The target was a transcriptional repressor from Petrotogaceae.

Target sequence: MFKTREQIVETLKRNKIHPTPNRVLIAEIILNATNHPSTDEIHLTLTKRGKNISFTSVYNIIKVLQKANLIKELKYSERSRFDPNLKPHSHFICEICGKVYDVDGEQNISVPNEIMGMKVNEVEVIYRGICNNCKSN

Starting nanobody, numbered sequentially along the chain: QVQLQESGGGLVQAGGSLRLSCAASGYTSSSPYNGWYRQAPGKEREFVAAIYWYGTTAYADSVKGRFTISRDNAKNTVYLQMNSLKPEDTAVYYCAADDESSDTDFYWGQGTQVTVSS

Backbone model:
């Protein structure tokens, strides 16, 4: 669901994050994203909007959002991507272009409490292959 | 701490080329971002080109296809090759950087003037 600027500010405040203009702008981009942006893609979006914010500032603000559990870091390659959808779901990763796509979760994949006597907190399913755009070119 | 020094600016005829350099010193680690910006008289500073940590590049629409950013990590130097220059490219060009240990705004150079005559 699309989040308005007012909803973004309230979300930051509820999580004890002071809603500076830059924090609000970055949170608005990430929390409404469906394309799993990386830090450099978020920075470029701001840059093309005429914001001369440093890359390090963008990175630090993303870390604040991550530590507040507002977004999840996807470490599928050396360049981390970020996902505002915290509900269980799967991803498809294109091996040609590197894009990450949401895949509806397979309903028969269970999250066991334990495996081999070890506590399980999360199960993640990742598909790797060639996306429709890359296979048609 | 980080210091940036631009060079290579000057006067050039429309259609000509220039190569700007930005030498950097004082890094504590590799720079995650290097960029070129420009400011014409009476205008706000605007984005020109960027190179990111993994070599990804980006350009303003007005310079795409004419300008090329590159980086020589061994020399801690960033370049902007400017081809097919137009009078509207006339501006002071600034390089920008930050490093992994910084959480502040960009480090900026002092700028170098580029003037393109018709």

All structures and changes in binding described here were predicted by calculation, and none was measured.

## Variant 1: positions 59 and 102

Tyr59 to Leu in CDR2, with Ser102 to Gly in CDR3, ranked level with the starting design, which remained the parent sequence. Either residue at 59 only grazed the target's Lys48. The backbone hydrogen bond from position 102 moved from target Thr56 to Ser57, suggesting that neither original side chain contributed much.

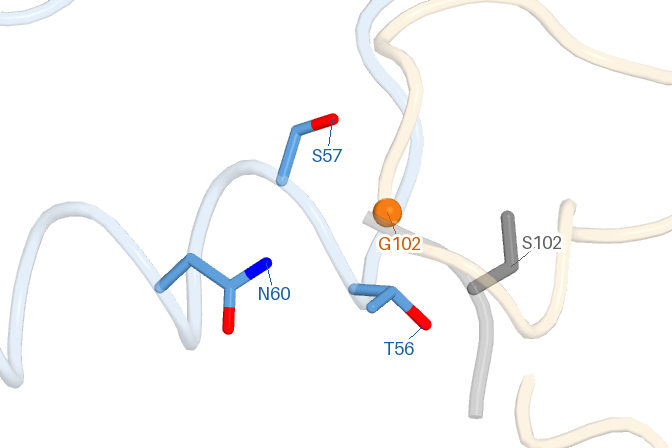
Ser102 to Gly near target Thr56, Ser57 and Asn60, with the old side chain gray, the new one orange and target residues blue. These views use one predicted model apiece and draw its polar contacts as dashes; only those that persist from model to model count as bonds in the text.

## Variant 2: position 54

Tyr54 to Lys in CDR2 decreased predicted affinity. Lysine kept the hydrogen bond to the backbone of target Glu78 but lost the ring's packing against Glu78 and Arg79. That packing probably mattered, and a positive charge may sit poorly beside the arginine.

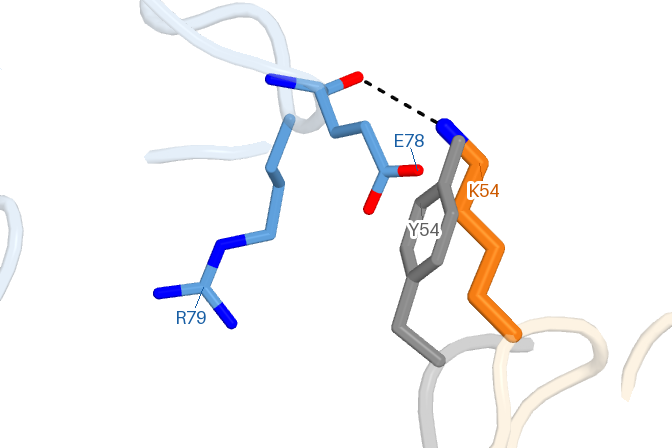
Tyr54 to Lys beside target Glu78 and Arg79.

## Variant 3: positions 52, 105 and 106

Tyr52 to Thr in CDR2, with Asp105 to Asn and Phe106 to Met in CDR3, scored far below the parent sequence and gave no reliable binding mode. Tyr52 had rested against target Asp40, His43 and Phe55 and hydrogen-bonded to His43. Phe106 had covered target Asn52, Ile53 and Ser54, while Asp105 was peripheral. Losing either ring could have been responsible.

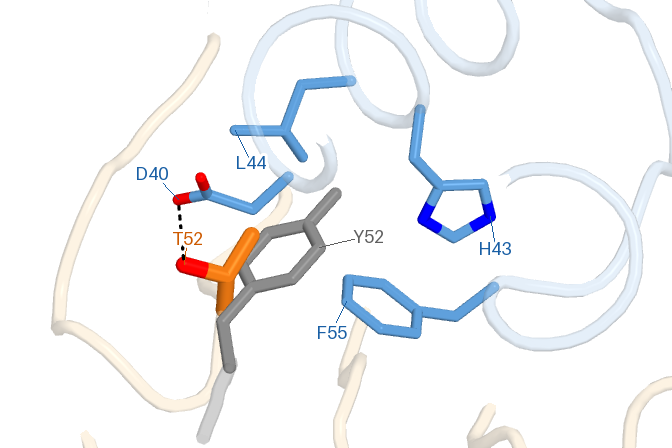
Tyr52 to Thr among target Asp40, His43, Leu44 and Phe55.

## Variant 4: position 98

Asp98 to Lys in CDR3 was strongly disfavored by the calculation, which could no longer place the nanobody with confidence. The aspartate had nestled against target Ser54, Phe55 and Thr56, hydrogen-bonding to the backbone of the latter two and to the Thr56 side chain. A short carboxylate can accept hydrogen bonds from backbone amides, a role that the long, positive lysine presumably could not fill.

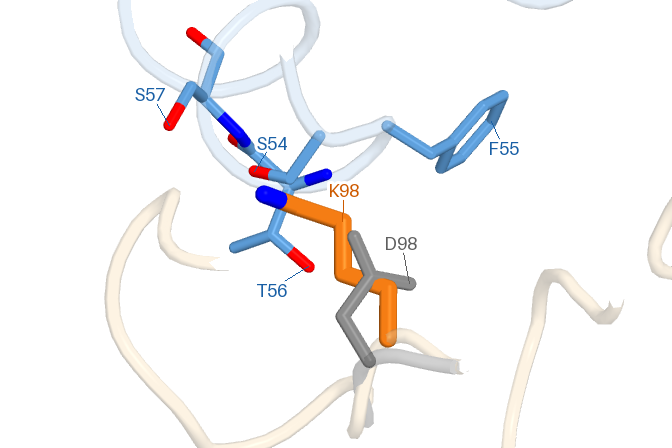
Asp98 to Lys, overlaid on the parent pose, near target Ser54, Phe55, Thr56 and Ser57.

## Variant 5: positions 32, 56 and 98

Pro32 to Thr in CDR1, Thr56 to Ser in CDR2 and Asp98 to Asn together ranked far worse, and the pose became uncertain. Pro32 had leaned on target Phe55, while the binder's Thr56 only brushed target Asp40 and Arg79. Asparagine keeps aspartate's shape without its charge and may have weakened the hydrogen bonds at 98, although its effect was not isolated.

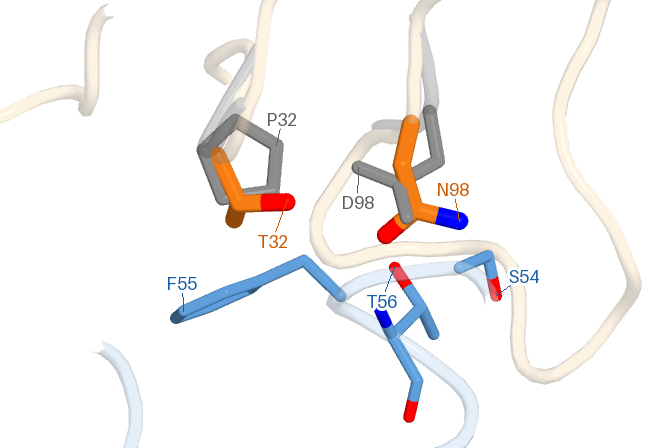
Asp98 to Asn and Pro32 to Thr, overlaid on the parent pose, near target Ser54, Phe55 and Thr56.

## Variant 6: positions 54 and 58

Tyr54 to Leu and Ala58 to Gly, both in CDR2, increased predicted affinity and were carried forward. Leucine packed against target Arg79, and a backbone hydrogen bond to that residue replaced the tyrosine's bond to Glu78. Glycine gave up most of alanine's contact with target Leu44.

Elsewhere, binder Tyr52 reached Leu44, framework Phe47 met target Lys48, and binder Thr56 hydrogen-bonded to target Asp40. In CDR3, Asp99 lost its backbone bond to target Thr56, and Phe106 its packing on target Ile53. The smaller side chains may have let CDR2 settle closer, though neither can be credited alone.

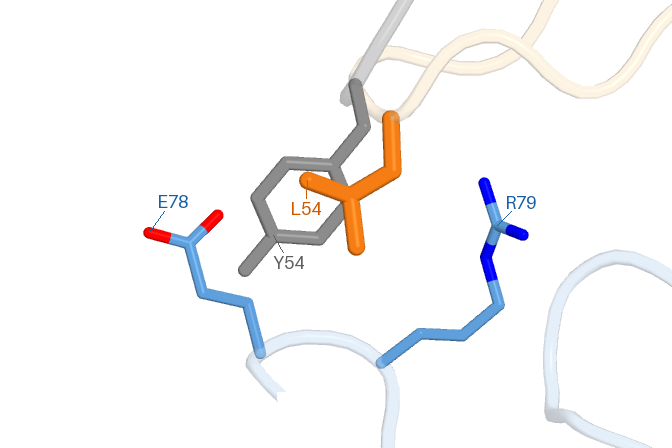
Tyr54 to Leu beside target Glu78 and Arg79.

## Variant 7: position 56

With Thr56 to Leu in CDR2, the design scored above its predecessor and became the parent sequence. Threonine had hydrogen-bonded to target Asp40 and Arg79, whereas leucine lay across Asp40, Glu41 and Leu44. Covering Leu44 and the carbon portions of the acidic side chains apparently outweighed both those bonds and the loss of binder Asp103's packing on target Ser57.

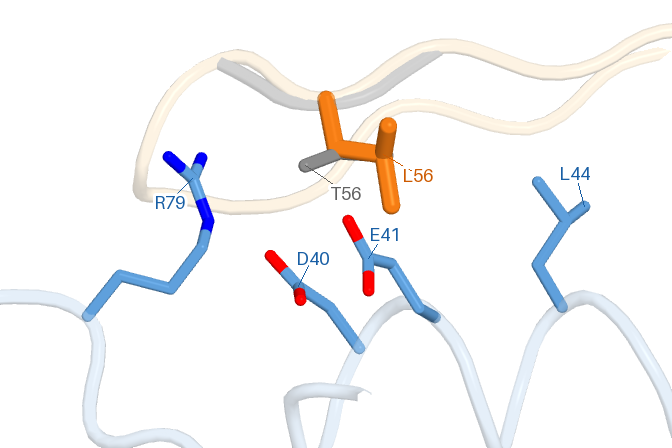
Binder Thr56 to Leu among target Asp40, Glu41, Leu44 and Arg79.

## Variant 8: positions 52, 98 and 103

Combining Tyr52 to Phe, Asp98 to Lys and, in CDR3, Asp103 to Ile lowered predicted affinity sharply, leaving no dependable pose. Phenylalanine lacks the hydroxyl available for Tyr52's hydrogen bonds to target His43 and the Leu44 backbone. Asp103 had hardly touched target Ser57. Since Lys98 alone had already caused a large drop, little could be inferred about the other substitutions.

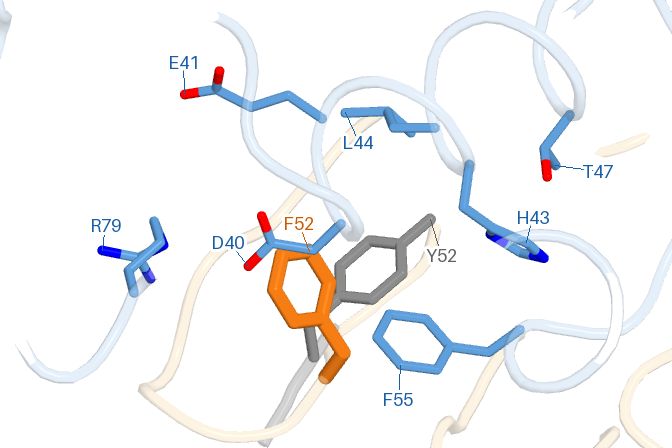
Tyr52 to Phe, overlaid on the parent pose, near target Asp40, His43, Leu44 and Phe55.

## Variant 9: positions 52 and 54

Tyr52 to Thr with Leu54 to Asp ranked far below the parent sequence, and the predicted complex was unreliable. Threonine is probably too short to span target Asp40, His43, Leu44 and Phe55. Aspartate also put a negative charge where leucine had packed against target Glu78 and Arg79, so both may have contributed.

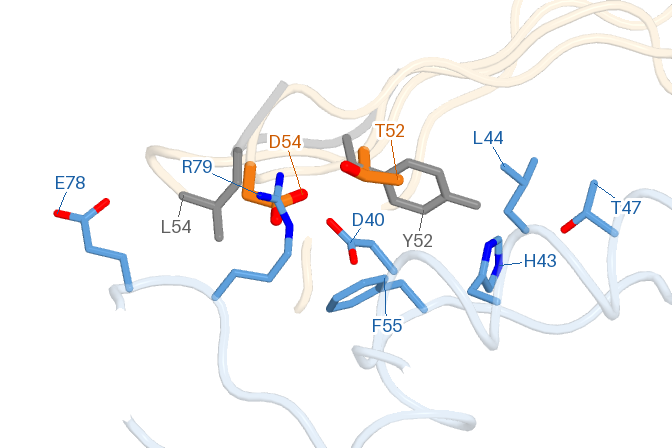
Tyr52 to Thr and Leu54 to Asp, overlaid on the parent pose, near target His43, Phe55, Glu78 and Arg79.

## Variant 10: positions 54 and 55

The calculation disfavored Leu54 to Tyr paired with Gly55 to Asp in CDR2. The restored tyrosine packed on target Glu78 and Arg79, but bonded to the Glu78 backbone in place of leucine's backbone bond to Arg79. Gly55 had skimmed Arg79, and aspartate found no lasting partner. New hydrogen bonds from binder Ser102 and Asp103 to target Thr56 and Asn60, respectively, did not compensate. Either the bulkier ring or the loss of glycine's flexibility could explain the decline.

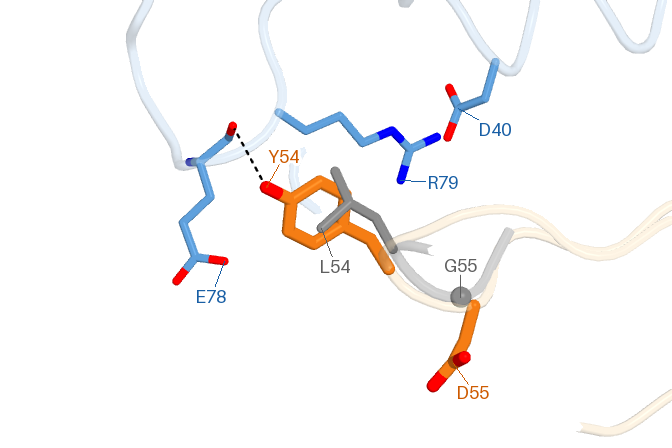
Leu54 to Tyr and Gly55 to Asp near target Asp40, Glu78 and Arg79.

## Variant 11: positions 56 and 102

Leu56 to Ser with Ser102 to Asp ranked worse. Serine exchanged leucine's packing on target Asp40, Glu41 and Leu44 for a hydrogen bond to Asp40, while position 102 stayed at the margin. Binder Leu54 lost its backbone bond to target Arg79, although Phe106 regained target Ile53. The result was consistent with position 56 benefiting more from nonpolar bulk than from a hydroxyl.

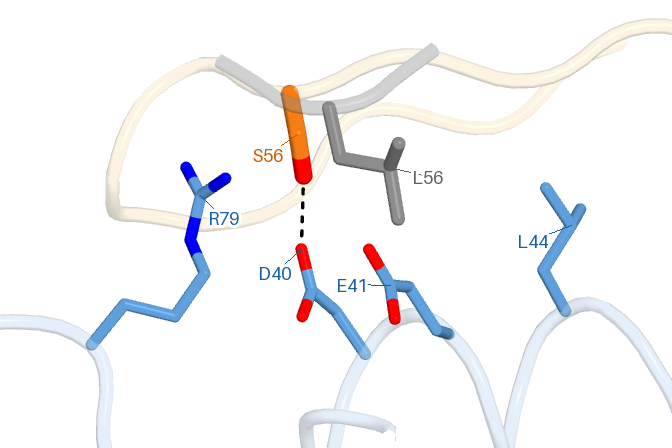
Leu56 to Ser among target Asp40, Glu41, Leu44 and Arg79.

## Variant 12: positions 52, 58 and 98

For Tyr52 to Val, Gly58 to Arg and Asp98 to Gly, predicted affinity fell steeply and no credible pose emerged. The variant removed both the ring lying against target His43 and the carboxylate bonded to the target backbone at Phe55 and Thr56. It also placed a long side chain near target Leu44, which may have caused crowding. These effects could not be separated.

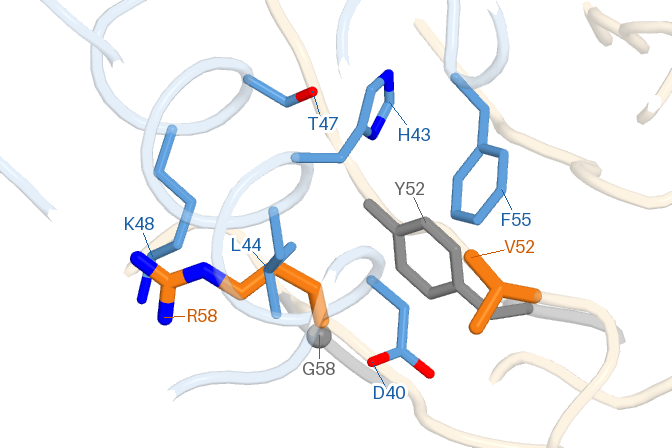
Tyr52 to Val and Gly58 to Arg, overlaid on the parent pose, near target His43, Leu44, Thr47 and Lys48.

## Variant 13: positions 102 and 104

Ser102 to Tyr and Thr104 to Arg, both in CDR3, scored far below the parent sequence, with the nanobody's placement in doubt. Both original residues lay lightly against target Ser54, and Ser102 against target Thr56 as well. Such faint contacts do not explain the drop, but the larger side chains may have crowded the target or reshaped the loop.

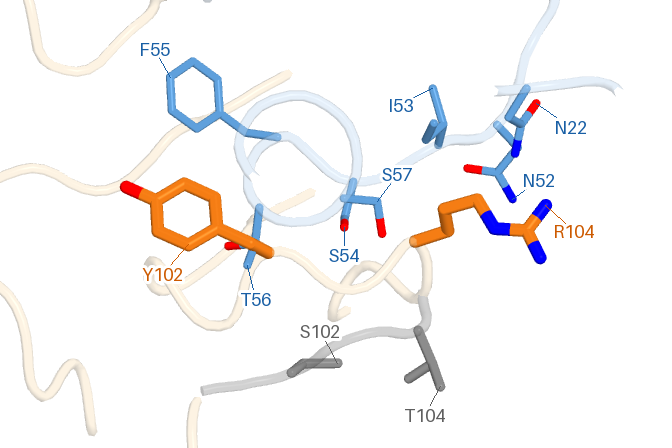
Ser102 to Tyr and Thr104 to Arg, overlaid on the parent pose, near target Ser54, Thr56 and Ser57.

## Variant 14: positions 33, 53 and 106

Tyr33 to Phe in CDR1, Trp53 to Arg in CDR2 and Phe106 to Lys in CDR3 ranked better, and all three entered the parent sequence. Phe33 preserved the packing on target His43. Trp53 had only grazed target Glu78, and arginine made no persistent contact.

Phe106 had been loosely engaged, whereas lysine hydrogen-bonded to target Asn52 and the Ile53 backbone. Binder Asp103 gained packing on target Thr56, while Asp98 lost its bond to that residue's backbone. A flexible hydrogen-bond donor plausibly suits this polar loop, but Lys106 was never tested alone.

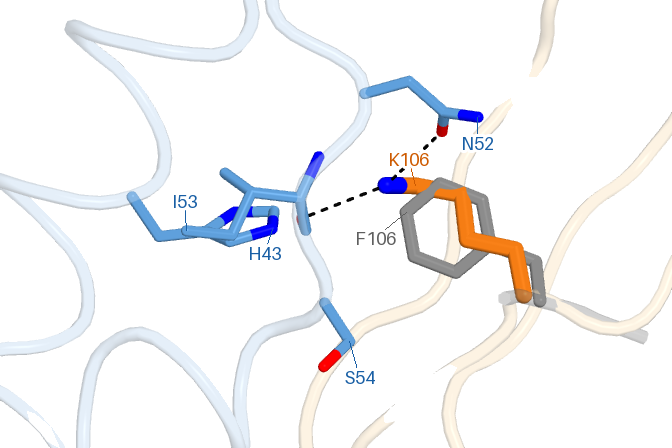
Phe106 to Lys near target His43, Asn52, Ile53 and Ser54.

## Variant 15: position 52

Tyr52 to Pro was heavily disfavored by the calculation and yielded no trustworthy pose. Proline could not be expected to reproduce the ring's packing on target Asp40, His43, Leu44 and Phe55, or its hydrogen bonds. It also restricts the backbone, so distortion of CDR2 may have added to the loss.

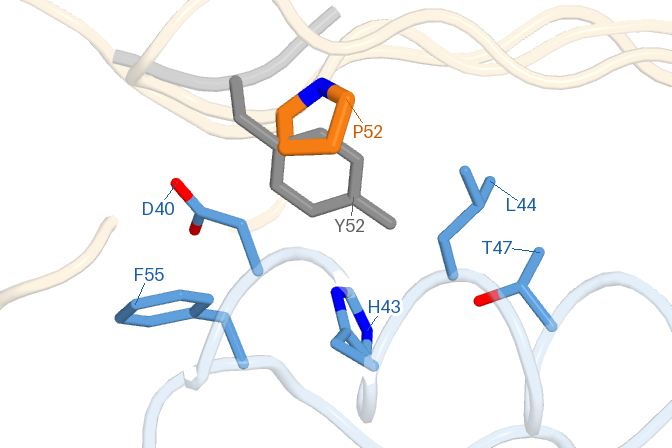
Tyr52 to Pro, overlaid on the parent pose, near target Asp40, His43, Leu44 and Phe55.

## Variant 16: positions 33 and 56

Predicted affinity decreased with Phe33 to Met and Leu56 to Ile. Methionine still packed on target His43. Isoleucine kept target Asp40 and Glu41 but touched Arg79 instead of Leu44, perhaps because it branches closer to the backbone. Binder Asp103 also lost its packing on target Thr56, and Lys106 its bond to target Asn52. The cost could not be assigned to one substitution.

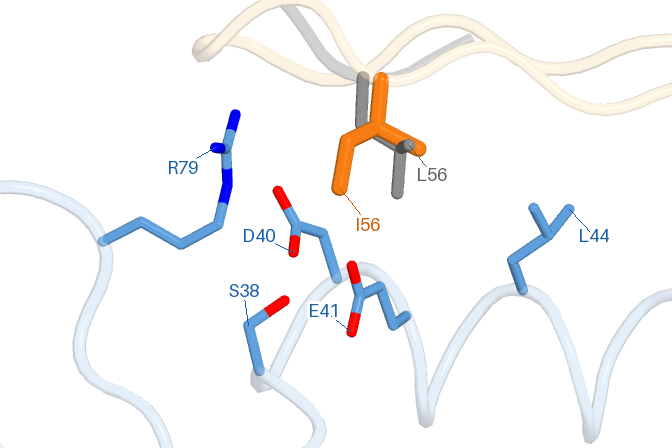
Leu56 to Ile near target Asp40, Glu41, Leu44 and Arg79.

## The resulting design

Variant 14 was the best overall, ranking far above the start with a confidently predicted interface. It carried Tyr33 to Phe, Trp53 to Arg, Tyr54 to Leu, Thr56 to Leu, Ala58 to Gly and Phe106 to Lys.

Its sequence: QVQLQESGGGLVQAGGSLRLSCAASGYTSSSPFNGWYRQAPGKEREFVAAIYRLGLTGYADSVKGRFTISRDNAKNTVYLQMNSLKPEDTAVYYCAADDESSDTDKYWGQGTQVTVSS

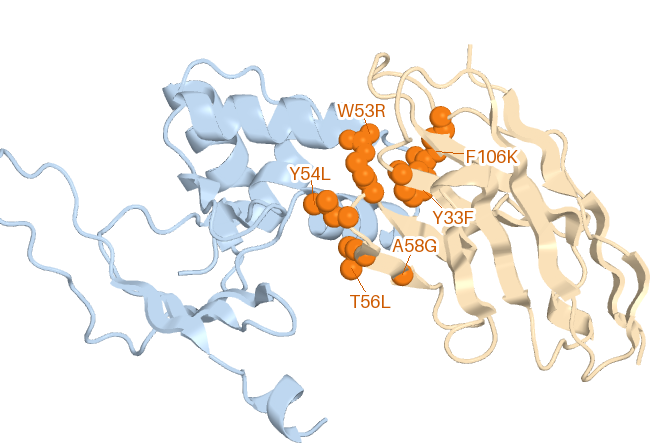
The whole complex, with the target pale blue, the binder pale orange and side chains that differ from the start as orange spheres.

## What the predictions favor

The predictions favor two anchors on the binder: Tyr52, spanning target Asp40, His43, Leu44 and Phe55, and Asp98, a short acceptor at the backbone of target Phe55. Every variant that altered either ranked far worse, although only Pro52 and Lys98 were tested alone.

Around these anchors, they favor nonpolar packing, even beside charged target residues. The clearest case was binder Leu56 over target Asp40, Glu41 and Leu44. Binder Pro32 against target Phe55, Phe33 against His43, and Phe47 against Leu44, Thr47 and Lys48 completed that surface. Leu54 against target Glu78 and Arg79, a small residue at 58, and Lys106 donating hydrogen bonds to target Asn52 and Ile53 were favored as parts of combinations.

The predictions argue against replacing either anchor, putting lysine at binder position 54, or enlarging 102 and 104 together. With less certainty, they also disfavor aspartate at 55 and exchanging Leu56 for a small polar or β-branched residue.